The target is a GntR family transcriptional regulator.

Target sequence: MSTQISVDLEAATAPYEQIRSQIASLINLGELVAGSKLPTVRALATDLGVAAGTVARAYKELEAEGLISSRRRAGTIVNELSEPVDAHEDLVAAVDHLWELAAAQHVDAATLKALVARRER

Starting nanobody (VHH) sequence: EVQLVESGGGVVQPGRSLRLSCAASGFTISDYEMSWVRQAPGKGLEWIGDIDADGDTYYNPSLKSLVTISRDDSTNTLYLQMNSLRAEDTAIYYCAKEEDLFSPEFDLWGKGTLVTVSS

The predicted pose of the binder on its target:
């Protein structure tokens, strides 16, 4: 868990939101599967070098989004996705196709990422 | 009537091992996340680790190789095994019960047991 996420204390995004969004992404992309157990609030806070309240807030927001649940005060469990992981298969396939086109046109990764960011809606 | 009582502290020589106990009354420890915390003289509180209801343990990385937390549900007792003790492990050791639902706070503390590591 702690090796899959990181906190940049100098970034504009608040530490709790950095934690929340990274865990949410791991869940929504299937890297943390349903039934997986997350560390305790204190364990993760210690690993990341942040206050326990920062992780607690991130976990509360993830629970409010339906991505995790508290189980009998002892464990934090990843929920079944309300939309199955394959509900994003079209999006993944489109991204894969985009990388294929970039390779065929000799567009490097940095340029492709910049193009994507520039067309953000 | 709800309380935690630590025991097993004392004076030990460096390099030795010590097991601390925490007897709980008024609640069932296997229903909660239970933690060990210590305070060295003149220092702040240092979280050692915790054990959740499933029996999974989590540790402060700086102490992970030196400590083991366990629980005996039949006696409602929490344990902290400490190995290869050093002078810097001299501290008052507390067990604590977490509040509910993603809480960063402890709502019940023991009175602590003093461990002195001295040659």
């Amino acid at each position: 868990m702690s090796t899959q996420i990181s906190v940049d204390l100098e970034a504009a995004t608040a530490p709790y939101e950095q934690i929340r969004s990274q865990i949410a992404s791991l869940i929504n992309l299937g890297e943390l599967v349903a039934g997986s157990k997350l560390p305790t609030v204190r364990a993760l806070a210690t690993d990341l070098g942040v206050a326990a309240g920062t992780v607690a807030r991130a976990y509360k927001e993830l629970e409010a989004e339906g991505l995790i649940s508290s189980r009998r005060r002892a464990g934090t469990i990843v929920n079944e996705l309300s939309e199955p992981v394959d509900a994003h298969e079209d999006l993944v396939a489109a991204v894969d196709h985009l990388w294929e086109l970039a390779a065929a046109q000799h567009v490097d990764a940095a340029t492709l990422k910049a193009l994507v960011a520039r067309r953000e809606r | 009537e709800v309380q935690l009582v630590e025991s097993g502290g004392g004076v030990v020589q460096p390099g030795r091992s010590l097991r601390l106990s925490c007897a709980a009354s008024g609640f069932t420890i296997s229903d909660y996340e239970m933690s060990w915390v210590r305070q060295a003289p003149g220092k702040g509180l240092e979280w050692i680790g915790d054990i959740d209801a499933d029996g999974d343990t989590y540790y402060n990385p700086s102490l992970k190789s030196l400590v083991t937390i366990s629980r005996d549900d039949s006696t409602n007792t929490l344990y902290l095994q400490m190995n290869s003790l050093r002078a810097e492990d001299t501290a008052i050791y507390y067990c604590a019960k977490e509040e509910d639902l993603f809480s960063p706070e402890f709502d019940l503390w023991g009175k602590g047991t003093l461990v002195t590591v001295s040659s």

However plausible they look, the structures and binding effects here are predictions, not measurements.

What does F102→L do in the binder's CDR3 loop (numbering each chain sequentially)? Its predicted effect is positive. Phenylalanine lies against the target's Y59, K60, E63, I68, S70 and T76, while leucine keeps only Y59, K60 and S70. The binder's P61 also loses touch with target T46. These losses don't explain the gain, though a smaller hydrophobic side chain may fit more comfortably. This variant becomes the working design.

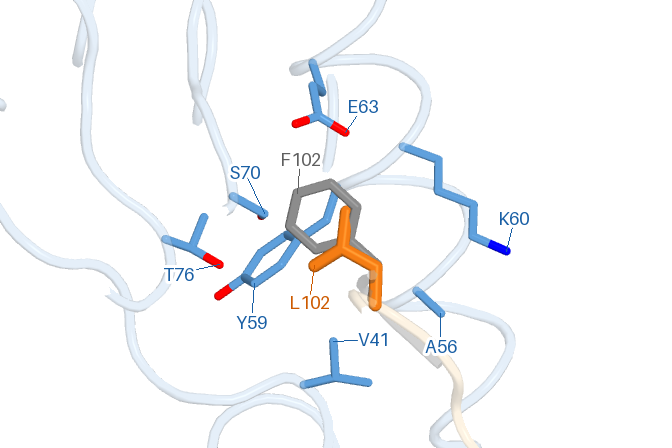
F102→L near target Y59, K60, E63 and S70, with the old side chain in gray, the new one in orange and target residues in blue. These views use one predicted model apiece and draw its polar contacts as dashes; the text goes by what most predictions agree on, which may be fewer bonds.

How does Y58→N fare in CDR2? The predicted effect is strongly negative. The binder's tyrosine rests on the target's P39, T40 and A43, where a loop runs into a helix. With asparagine, the binder cannot be placed reliably, perhaps because a small polar group is a poor substitute for the ring's broad surface. Y58 stays.

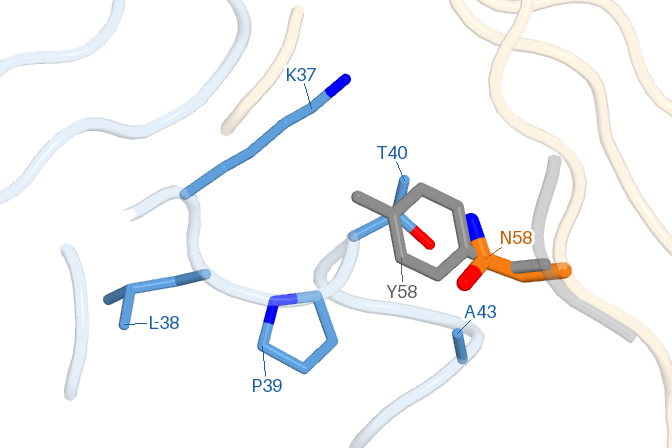
Y58→N beside target P39, T40 and A43.

What about F106→I in CDR3? This swap has a large negative predicted effect and is dropped. Phenylalanine sits against the target's helical R42, and aromatic rings generally pair well with arginine's flat, charged tip. Isoleucine has no such face, which may be the problem, but its modelled position is too uncertain to tell.

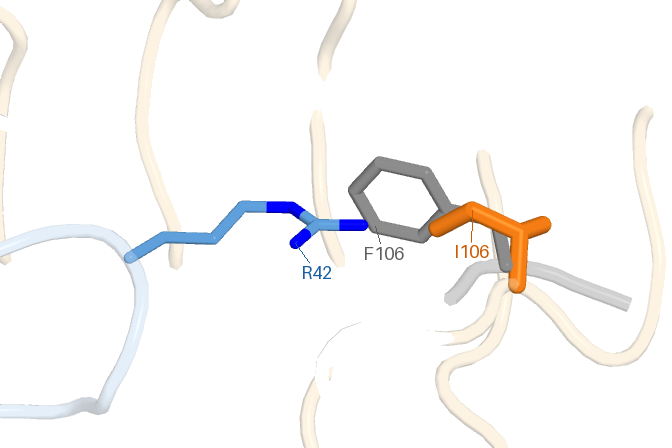
F106→I next to target R42.

What happens with P104→W, in the same loop? The predicted effect is sharply negative, so proline remains. It nestles against A52, G53 and A56 on a target helix, while its backbone hydrogen-bonds to target R42. No dependable arrangement emerges with tryptophan. Those small target residues probably let the loop come so close that there is little room for a bulky side chain.

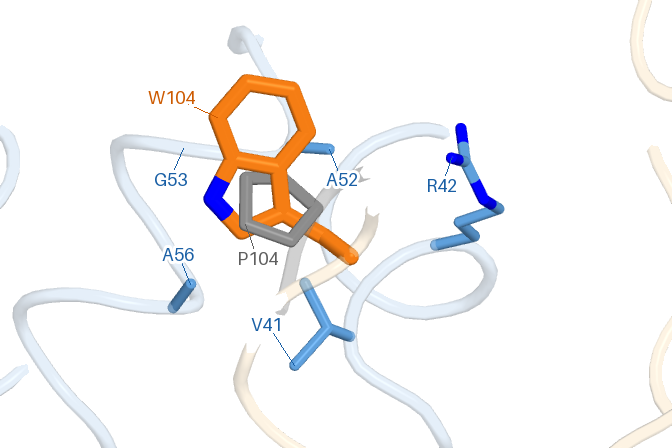
P104→W among target R42, A52, G53 and A56.

Does D54→T in CDR2 make a difference? Yes, the predicted effect is positive. Aspartate forms a salt bridge with the target's K37, whereas threonine hydrogen-bonds to that lysine and also touches target A74. The binder's D52 and D56 already pair with K37, so trading a possibly redundant charge for some packing may pay off. The working design now carries F102→L + D54→T.

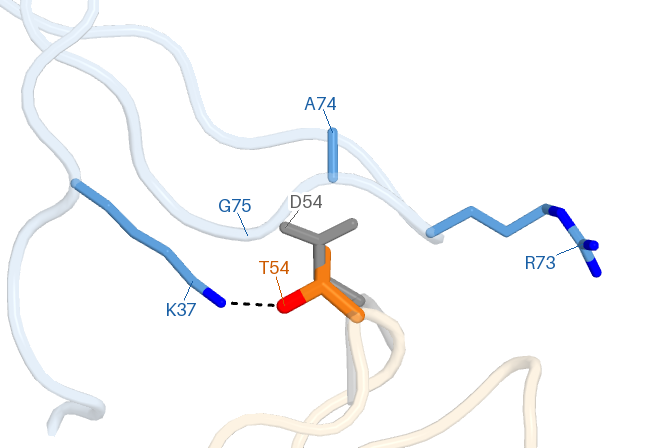
D54→T with target K37, R73, A74 and G75.

With T54 in place, what comes of the reverse swap L102→F? A strongly negative predicted effect. The ring keeps leucine's contacts with the target's Y59, K60 and S70 and reaches E63 and T76 as well. Leucine is therefore favored with either residue at binder position 54, and it stays. Touching more of the target does not necessarily mean fitting it better.

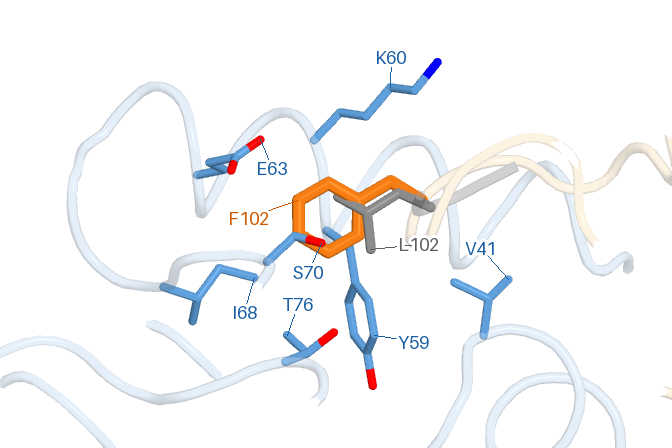
L102→F near target Y59, K60, E63, S70 and T76.

How does Y58→N behave in this updated working design? Its predicted effect is again negative by a wide margin. This time the contacts can be read: asparagine reaches the target's A43 but gives up P39 and T40. The binder's P61 regains target T46, evidently without making up the difference. The tyrosine's value seems to lie in covering that target loop.

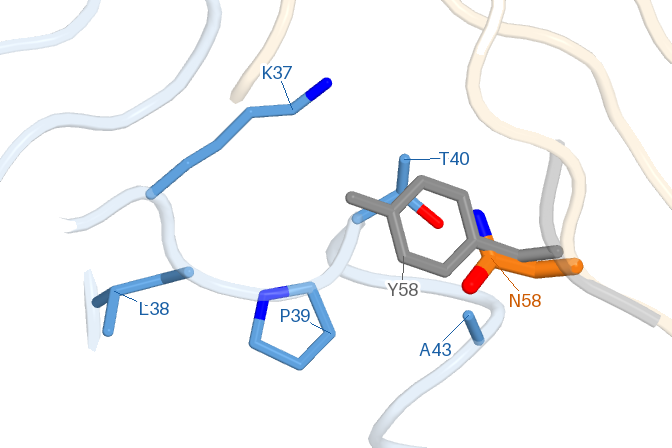
Y58→N alongside target K37, L38, P39, T40 and A43.

What if the swap is Y58→V? The predicted effect is heavily negative, and the variant is set aside. Valine is hydrophobic but short, and no trustworthy picture of the complex replaces tyrosine's contacts with target P39, T40 and A43. Hydrophobicity alone appears insufficient without the ring's reach.

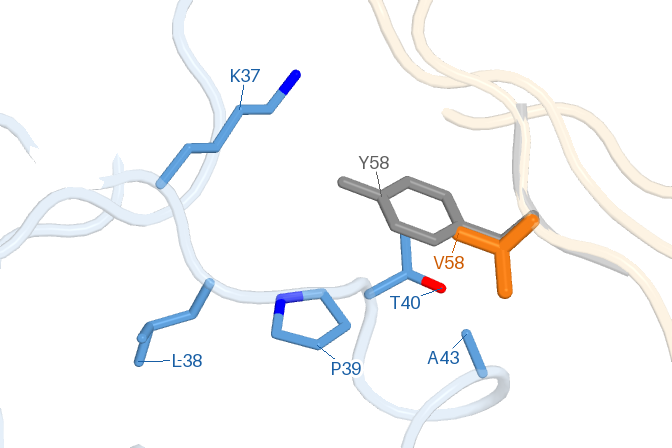
Y58→V, laid onto the earlier design's pose, near target P39, T40 and A43.

Where does D56→W, also in CDR2, lead? To a negative predicted effect. Tryptophan leans on the target's K37 but cannot form aspartate's salt bridge with it. A backbone hydrogen bond appears between binder D31 and target R72, yet the variant still falls behind. Charge seems to matter more at binder position 56 than at 54, and D56 is kept.

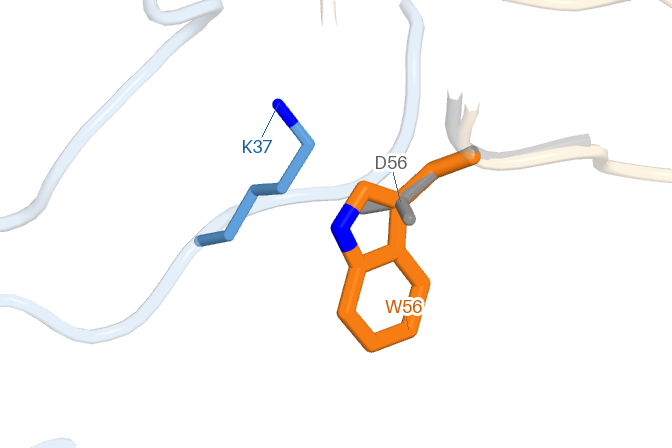
D56→W beside target K37.

And Y58→T? Here the predicted effect is large and negative. Threonine has a hydroxyl, as tyrosine does, but holds it close to the backbone, and probably cannot span the target's P39, T40 and A43. The binder's placement is unresolved, so that reading is an inference. The working design is unchanged.

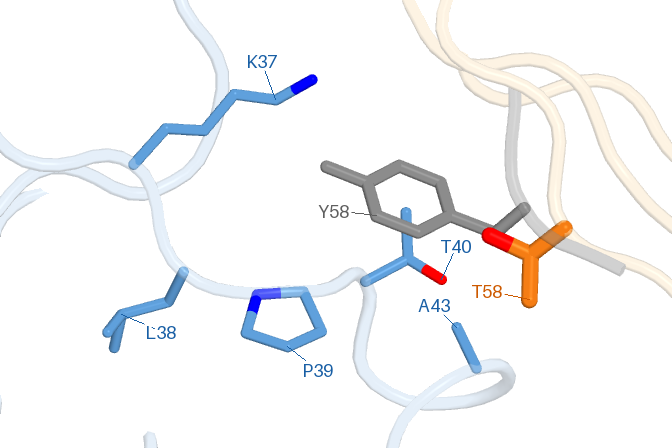
Y58→T next to target P39, T40 and A43.

Back in CDR3, what does L102→K bring? The predicted effect is steeply negative. Leucine lies against the target's Y59, K60 and S70, while the lysine variant settles into no convincing position. A positive charge near target K60 could be repelled, even with target E63 nearby, and charged groups are costly to shield from water. Leucine remains.

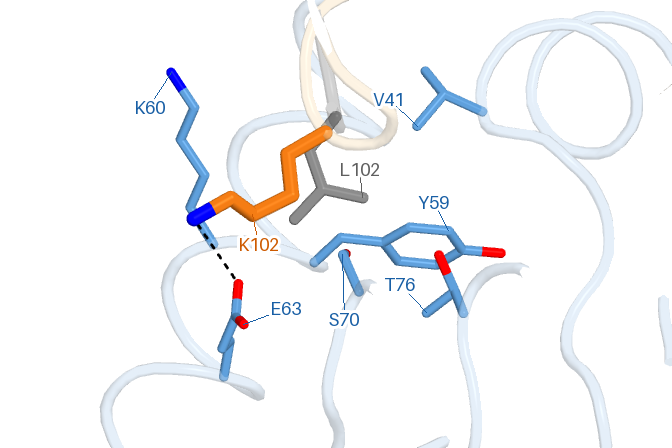
L102→K among target Y59, K60, E63 and S70.

How does the design respond to D31→W in CDR1? With a strongly negative predicted effect. In the working design, this aspartate makes a salt bridge with R73 in a target loop. Tryptophan removes the charge and adds bulk, and either could be responsible, since the new complex is too uncertain to interpret. D31 is retained.

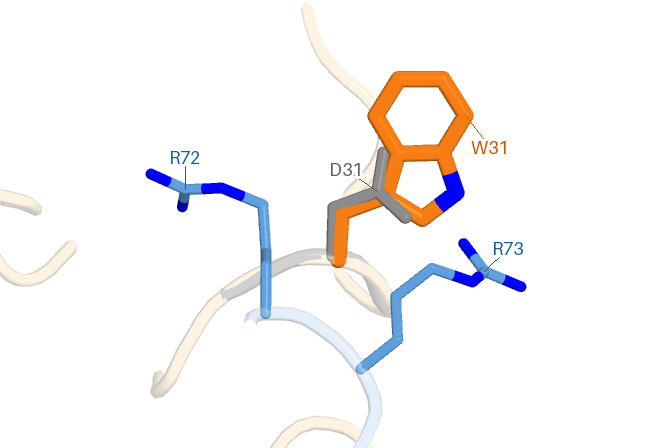
D31→W, laid onto the earlier design's pose, with target R72 and R73.

What follows from A53→G in CDR2? The predicted effect is positive. Alanine's methyl group rests against the target's R73, which glycine only grazes. The contacts offer no clear reason for the gain, though glycine may give the binder's loop more freedom to bend or leave the arginine more room. The working design becomes F102→L + D54→T + A53→G.

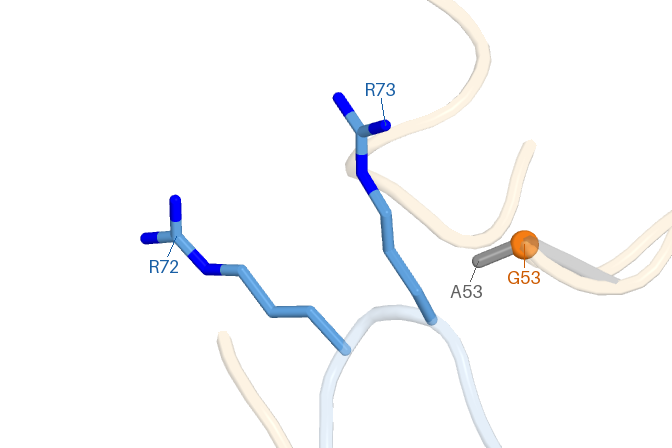
A53→G near target R72 and R73.

What is the result of Y58→D on this background? The predicted effect is deeply negative, and tyrosine stays. Although the target's K37 is in the neighborhood, the ring's actual partners are the uncharged P39, T40 and A43, which seem ill suited to a short acidic group. The variant gives no reliable contacts to compare.

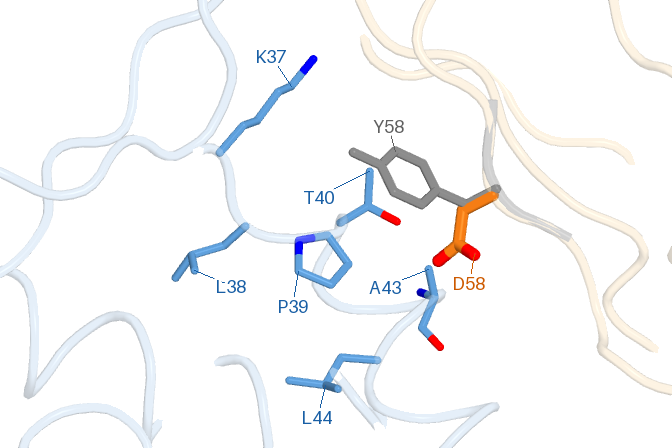
Y58→D, laid onto the earlier design's pose, beside target K37, P39, T40 and A43.

How does F106→D play out in CDR3? Its predicted effect is negative. Aspartate could in principle pair with the target's R42, but it makes no lasting target contact, and the ring's packing on that arginine is gone. Elsewhere, binder S35 gains a hydrogen bond to target R42, and binder D31 gains packing against target R73. The binder's L101 shifts from target R71 and R72 to S70, and its P104 loses target A52, suggesting that CDR3 resettles without the ring. F106 is kept.

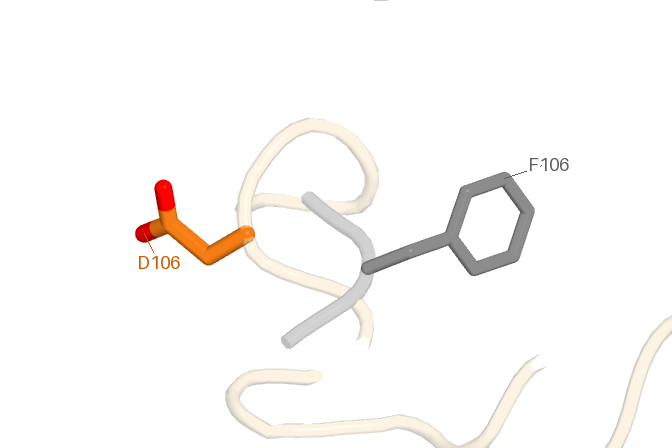
F106→D, with the old binder laid onto the new pose and no target residue close enough to be drawn.

What does Y58→N do now that the binder has G53? The predicted effect is still strongly negative. Asparagine again holds on to the target's A43 while losing P39 and T40. New contacts from binder D31 to target R72 and from binder L101 to target S70 do not rescue the variant, so Y58 remains.

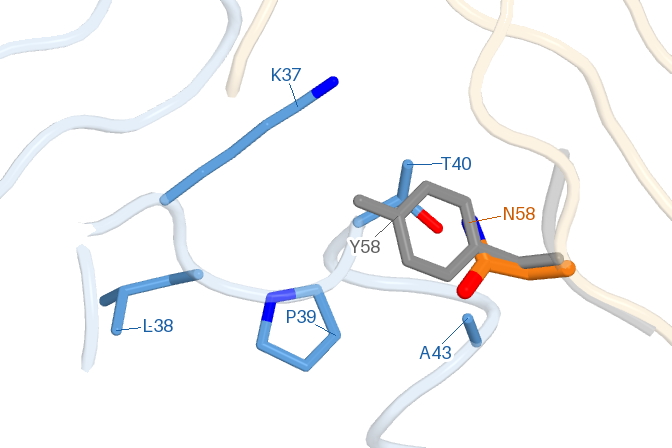
Y58→N with target P39, T40 and A43.

The best design overall carries A53→G + D54→T + F102→L. Together these swaps have a large positive predicted effect relative to the start, although the modelled interface is only moderately certain.

Final sequence: EVQLVESGGGVVQPGRSLRLSCAASGFTISDYEMSWVRQAPGKGLEWIGDIDGTGDTYYNPSLKSLVTISRDDSTNTLYLQMNSLRAEDTAIYYCAKEEDLLSPEFDLWGKGTLVTVSS

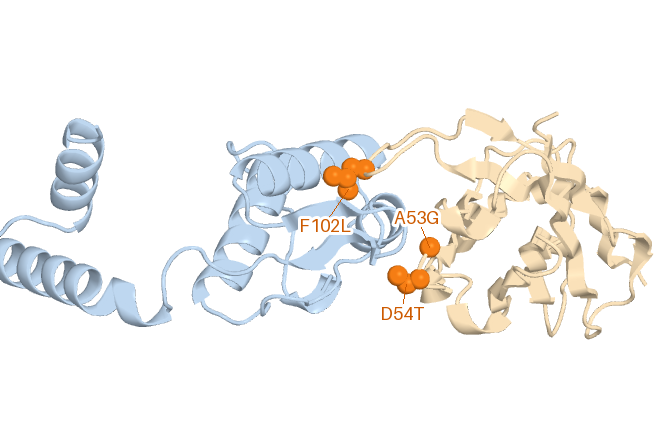
The whole final complex, with the target in pale blue, the binder in pale orange and the side chains that differ from the start as orange spheres.

For this target, the predictions favor a binder with rings in the places that meet the stretch from P39 to A43 and the nearby helix. Binder Y58 covers target P39, T40 and A43, and asparagine, valine, threonine and aspartate all fall far short there. Binder P104 fits against target A52, G53 and A56, where tryptophan is best avoided. Binder F106 suits target R42 better than isoleucine or aspartate does. The binder's E33, W47, D50 and N60 also contact this part of the target, though their preferences are untested.

Around the target's basic loop residues, the predictions favor well-placed acidic groups: binder D31 facing target R73, and binder D56, alongside the untested D52, facing target K37. Tryptophan is a poor trade at either 31 or 56. The neighboring binder positions do better with less, namely a neutral threonine at 54 and glycine at 53.

At binder position 102, against target Y59, K60 and S70, the predictions favor a medium-sized hydrophobic side chain. Leucine is the choice there, and both the charge of lysine and the wider reach of phenylalanine are best avoided.